User: The target is a MIP18 family-like domain-containing protein.

Target sequence: MKPQILAALATVDDPELGIDIVALGLVRRLDIGDGTVHVELMMTTPTCPLGSLIGENARAAVEKALGAGWTVTVAIDKAAVWSPELADPAVRSRFERQPSRFEAAVSKLAAGLFGR

Starting nanobody, numbered sequentially along the chain: EVQLVESGGGLVQPGGSLRLSCAASGFTFNSANMSWVRQAPGKGLEWVATIETIGGDTYYVDSVKGRFTISRDNAKKSLYLQMNSLRAEDTAVYYCARYIYRWEYGQFRLIIVHRGQGTLVTVSS

Here is the predicted structure of the unmutated complex.
């Protein structure tokens, strides 16, 4: 088990949110074997223009932590759909929206109708 | 093409010993994390022993600790399992396997990426 890999990835922020990619739930998969690490990431939006930068920062952070003799690759799954429920609970509240007064009123009316 | 070919299985009495061998080809053996897994009749796969390349660390399932020894010879591209003090419950098909660690959904697990055809070990009176 290589917990250093997750710690290294946690030093990499999404530059727009200022939250690390581990806390955001952007690390989908790590395959760790034979002197190799493959990291599969997603982005908070599928068209994020910073994906290559974040991917290279992730690769470099892991490579620095593991040292010579390790091959690190990173891929970005552009088909994956991120949502705030993938984020660490500690940061998830930054993405919760309070319903508008109109939405709250509609929800209250709907609850009354279905509750009957 | 990756190949893992196990040998050395057979019939042995309880308390006996066997040494399993695995000949590897088609990948860089020196850098591969290797394991022995087994499947008893009517059961699922059970992980038995692992040997890592980095640090040479070994790990064993509790039921075989002190009885089985995993080893490797990188020059011969071979993996071995020395099985001593064999018991009836060790009866299984034994597979040589190359594995990786996968972290996904917040959990680490071992993933077999290549496996041989197996060699049968029968421990019976």
């Amino acid at each position: 088990m290589k917990p250093q890999i997750l710690a290294a990835l946690a030093t990499v922020d999404d530059p727009e949110l200022g939250i690390d990619i581990v806390a955001l739930g952007l690390v989908r998969r790590l395959d760790i074997g034979d002197g190799t690490v493959h990291v599969e990431l997603m982005m908070t939006t599928p068209t994020c223009p910073l994906g290559s930068l974040i991917g290279e920062n992730a690769r470099a952070a892991v490579e620095k932590a593991l040292g010579a003799g390790w091959t690190v690759t990173v891929a970005i799954d552009k088909a994956a759909v991120w949502s705030p429920e993938l984020a660490d609970p500690a940061v998830r509240s930054r993405f919760e929206r309070q319903p508008s007064r109109f939405e709250a009123a509609v929800s209250k009316l709907a609850a009354g109708l279905f509750g009957r | 093409e990756v190949q893992l070919v196990e040998s050395g299985g057979g019939l042995v009495q309880p308390g006996g010993s066997l040494r399993l061998s695995c000949a590897a080809s088609g990948f860089t053996f020196n850098s591969a994390n290797m394991s022995w897994v087994r499947q008893a009749p009517g059961k699922g796969l059970e992980w038995v022993a692992t040997i890592e390349t980095i640090g040479g660390d070994t790990y064993y399932v509790d039921s075989v600790k002190g009885r089985f020894t995993i080893s490797r010879d990188n020059a011969k591209k071979s993996l071995y399992l020395q099985m001593n003090s064999l018991r009836a419950e060790d009866t299984a098909v034994y597979y040589c396997a190359r594995y990786i660690y996968r972290w996904e959904y917040g959990q680490f697990r071992l993933i077999i990426v290549h496996r041989g055809q197996g060699t049968l070990v029968t421990v019976s009176s």

All structures and binding effects here are predicted by computation, not measured.

The first step is Y99T/F108E in the binder's CDR3, where Y99 only grazes target D34 and F108 grazes target I32. What happens?

Reply: The pair is computed to be about neutral, so the starting design stays. T99 has no lasting target contact, while E108 forms a salt bridge with target K2. Binder S31 gains a backbone hydrogen bond with target D34, but binder W103 loses its packing on target L6. These effects may cancel.

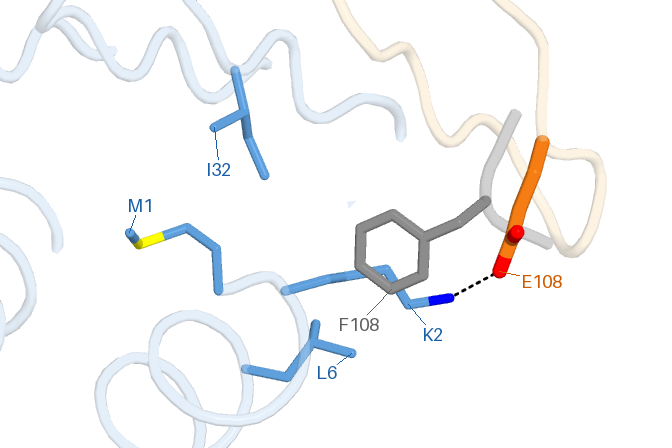
F108E beside target M1, K2, L6 and I32, with the old side chain gray, the new one orange and target residues blue. Dashes in these pictures mark polar contacts in a single prediction; the text counts only contacts that most of the models share.

User: What about Y101W/R102Y? Binder Y101 packs against target I32 and shares a backbone hydrogen bond with it. Binder R102 forms a salt bridge with target D31 and lies against the like-charged R29.

Reply: This is computed to be unfavorable and is dropped. The variant has no reliable modelled placement, so contacts cannot explain the result, and neither change can be blamed alone.

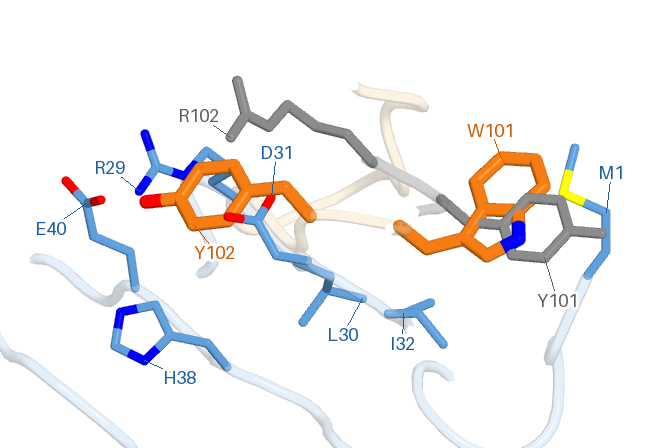
Y101W/R102Y laid onto the earlier design's pose, near target R29, L30, D31 and I32.

User: And W103Y? Binder W103 rests on target L6, V27, R29 and L30, with a backbone hydrogen bond to L30.

Reply: Computed to be favorable, this becomes the best design so far. Y103 keeps the hydrogen bond and the packing on L6, V27 and L30, but leaves R29. The smaller aromatic ring may fit this hydrophobic patch more comfortably.

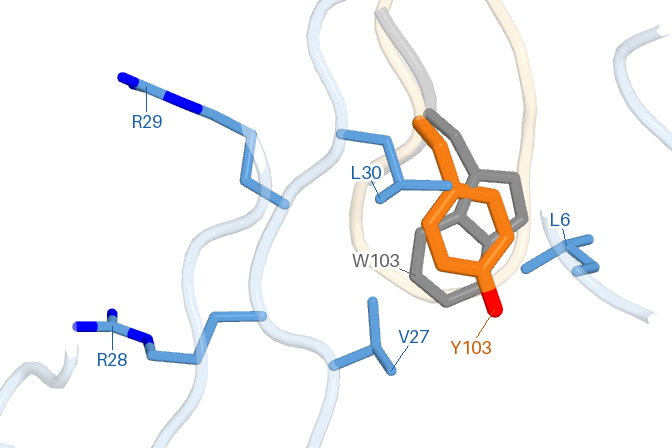
W103Y with target L6, V27, R28, R29 and L30.

User: How does I100L/F108Y fare? Binder I100 lies along target D31, I32 and G33, and binder F108 now sits against target K2, L6 and I32.

Reply: It is computed to be strongly unfavorable and is set aside. No dependable pose emerges. Leucine's different branching or tyrosine's added hydroxyl could disturb a close fit, but their effects cannot be separated.

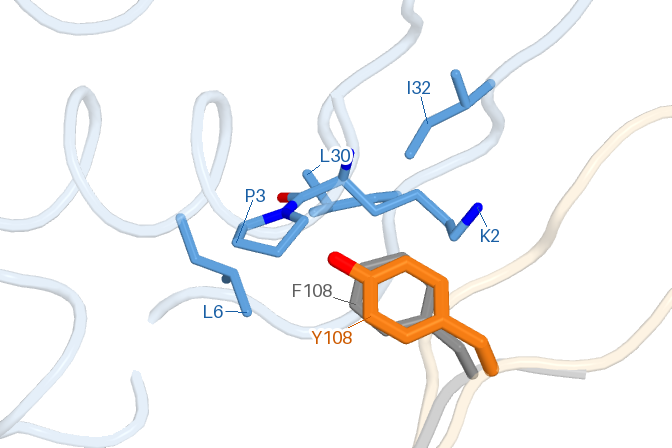
F108Y with target K2, P3, L6, L30 and I32.

User: What does T53S do in CDR2, where binder T53 has no persistent target contact?

Reply: The change is computed to be favorable and is carried forward with W103Y. S53, one methyl group smaller, makes no steady contact either, so the contacts leave this gain unexplained.

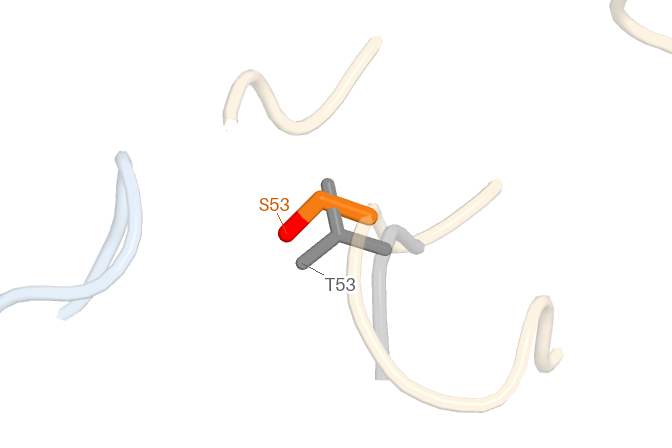
T53S, with no target residue near enough to be drawn.

User: Next is S31L/Y99T. In CDR1, binder S31 touches target D34 and hydrogen-bonds with it, backbone to backbone. Binder Y99 now has no stable target contact.

Reply: Together they are computed to be favorable, and both are kept. L31 retains the bond and packs against target G35 as well as D34, while T99 makes no regular contact. Binder E52 also settles against target M1. Leucine's larger surface plausibly helps, though this step does not isolate it.

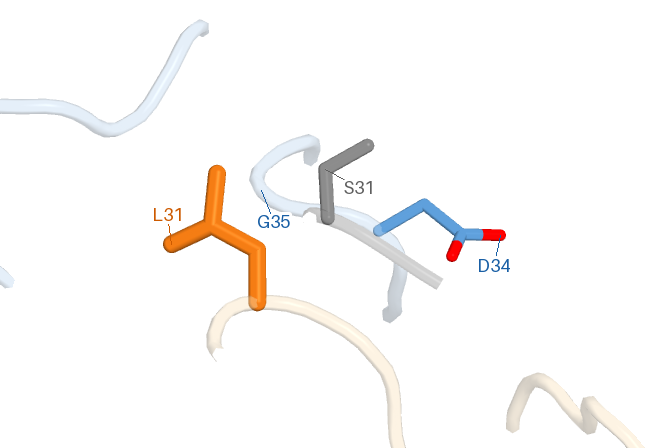
S31L with target D34 and G35.

User: What if I100S replaces the isoleucine covering target D31, I32 and G33?

Reply: Serine is computed to be unfavorable, so I100 stays. S100 only brushes I32 and G33, and binder L31 loses its backbone bond to target D34. Binder N33, I54 and Y101 pick up contacts with target M1, but these apparently cannot replace a bulky nonpolar side chain on the target strand.

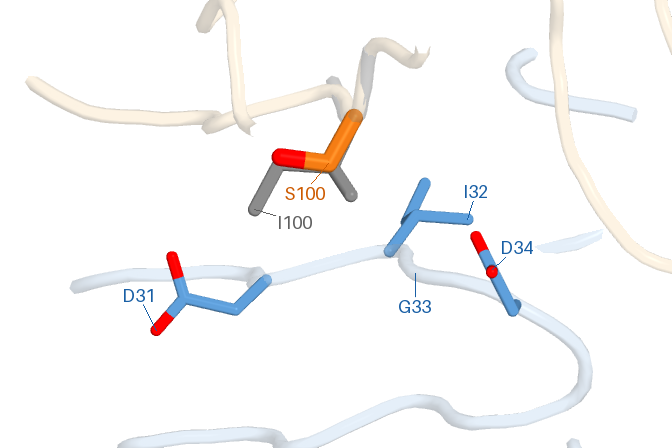
I100S with target D31, I32, G33 and D34.

User: Consider R98H/F108D in CDR3. Binder R98 makes a salt bridge with target D34, and binder F108 contacts target K2, L6, L30 and I32.

Reply: That combination is computed to be highly unfavorable and is discarded. H98 offers D34 only a hydrogen bond, and D108 trades the ring's packing for a salt bridge with K2. Binder I100 and Y103 lose target G33 and L6 respectively, although some packing appears elsewhere. Losing the R98 charge pair and uncovering hydrophobic surface could both contribute.

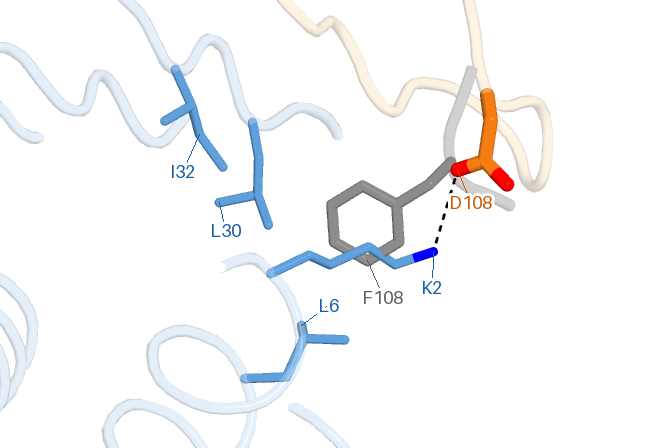
F108D with target K2, L6, L30 and I32.

User: How about G106R/L110T? Neither of these CDR3 residues consistently touches the target.

Reply: This step is computed to be favorable, and both changes join the best design so far. R106 hydrogen-bonds to the backbone of target V22, A23 and L86 and forms a salt bridge with D88. T110 remains without a steady contact, and binder Y101 gains packing on target M1. Arginine's long reach to a new patch is the likelier cause, though it is not tested alone.

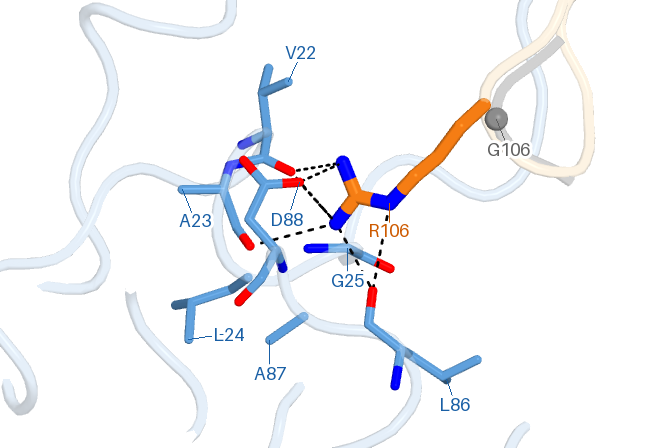
G106R with target residues including V22, A23, L86 and D88.

User: What follows from Y103D? The tyrosine packs against target L6, V27 and L30 and bonds to the L30 backbone.

Reply: Aspartate is computed to be very unfavorable, and Y103 is retained. The variant's pose is uncertain, but a short, charged side chain is probably a poor match for these nonpolar residues.

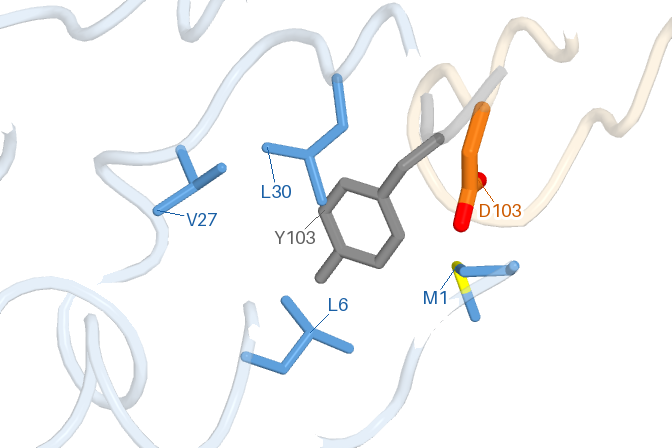
Y103D with target M1, L6, V27 and L30.

User: And R102S? The arginine pairs with target D31 while sitting near the positive target R29.

Reply: It is computed to be unfavorable and is not kept. S102 hydrogen-bonds to D31, but binder I100 loses its packing there. Target R29 gains contact with binder Y103 and loses binder E104. The salt bridge seems to be worth more than relief from the nearby like charge.

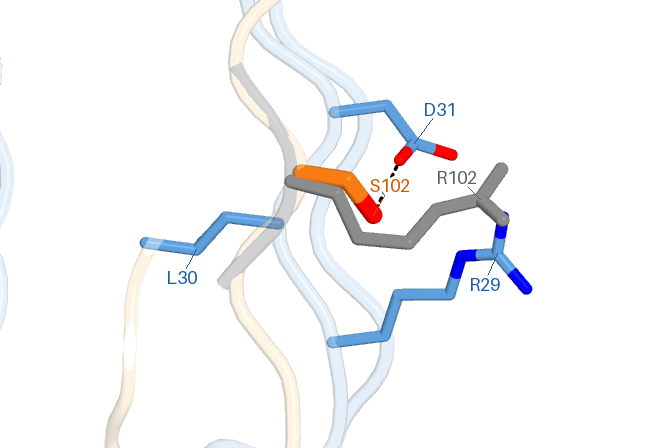
R102S with target R29, L30 and D31.

User: What does F108W do, given that the phenylalanine rests on target K2, L6 and I32?

Reply: It is computed to make little difference, so F108 stays. W108 keeps those contacts and adds target L30, while binder E104 comes off target R29. The site appears to accept a larger ring without rewarding it.

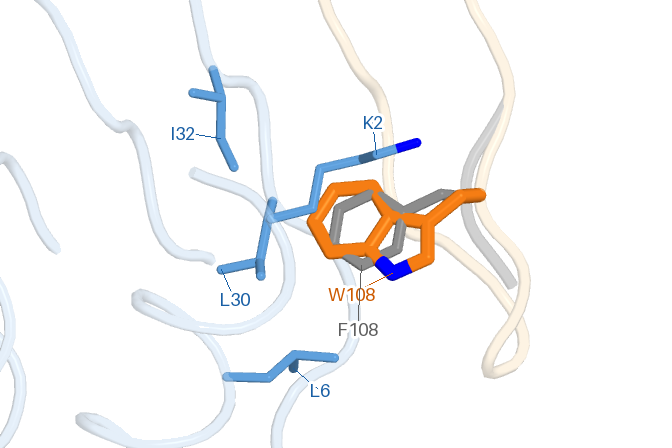
F108W with target K2, L6, L30 and I32.

User: How does Y103I compare, replacing the ring that lies on target L6, V27 and L30?

Reply: Isoleucine is computed to be strongly unfavorable and is rejected. I103 keeps the packing and backbone bond with L30 and touches target K2, but loses L6 and V27. Binder E52 and Y101 also lose target M1. Hydrophobicity alone seems insufficient without an aromatic ring's reach and shape.

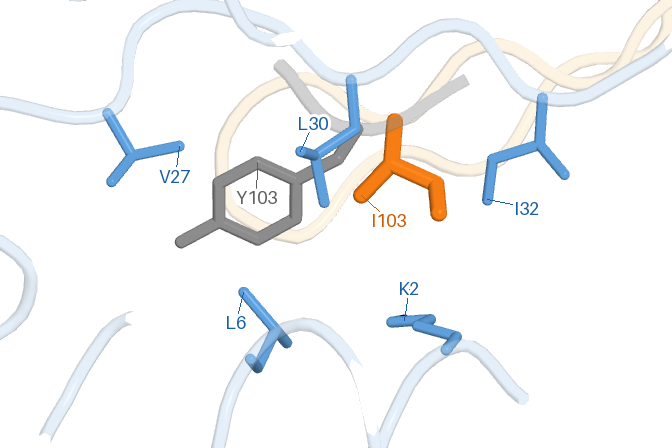
Y103I with target K2, L6, V27, L30 and I32.

User: What about R102K, at the arginine that bridges to target D31 beside R29?

Reply: This change is computed to be unfavorable, leaving R102 in place. K102 only skims target L30 and D31, with no salt bridge. Binder I100 loses D31 too, while binder N33 and I54 gain target M1 and L66 respectively. Arginine's broad guanidinium group probably engages D31 in a way that charge alone does not ensure.

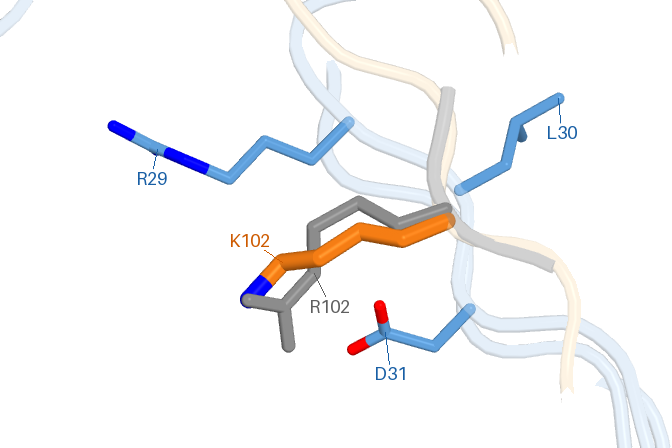
R102K with target R29, L30 and D31.

User: And A32L/R98F? Binder A32 in CDR1 lightly touches target D34, the salt-bridge partner of binder R98.

Reply: The pair is computed to be unfavorable by a wide margin and is dropped. L32 packs against D34, but F98 has no lasting target contact, and binder L31 loses its packing on D34. Leaving that acidic residue without its positive partner is a plausible cause, though A32L may contribute.

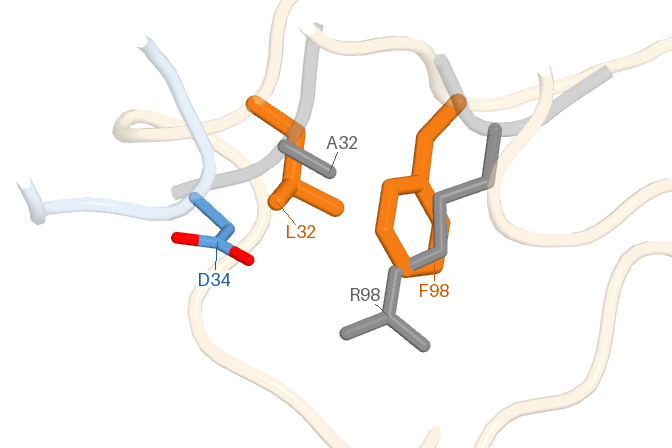
A32L/R98F with target D34.

User: Which design is best overall, and what does this target want from a binder?

Reply: The best carries S31L/T53S/Y99T/W103Y/G106R/L110T. It is computed to be far more favorable than the start, with a confidently predicted interface.

Its sequence: EVQLVESGGGLVQPGGSLRLSCAASGFTFNLANMSWVRQAPGKGLEWVATIESIGGDTYYVDSVKGRFTISRDNAKKSLYLQMNSLRAEDTAVYYCARTIYRYEYRQFRTIIVHRGQGTLVTVSS

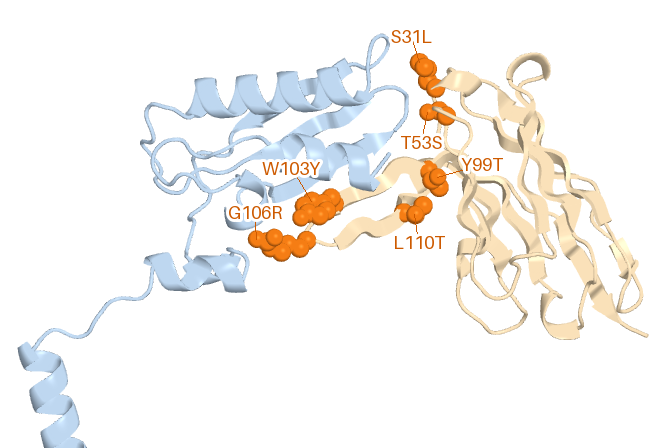
The final complex, with the target pale blue, the binder pale orange and side chains that differ from the start as orange spheres.

The predictions favor a CDR3 that runs along the target strand, with binder Y101 and Y103 making backbone hydrogen bonds to target I32 and L30. For packing, they favor isoleucine at binder position 100, tyrosine at 103 over target L6, V27 and L30, and phenylalanine or tryptophan at 108 against target K2, L6 and I32.

Binder arginines at 98, 102 and 106 meet target D34, D31 and D88 respectively, and leucine at 31 covers target D34 and G35. The evidence for 31, 98 and 106 comes only from paired changes.

The predictions argue against aspartate or isoleucine at 103, serine at 100, and giving up the salt bridges at 98 or 102, where even R102K falls short.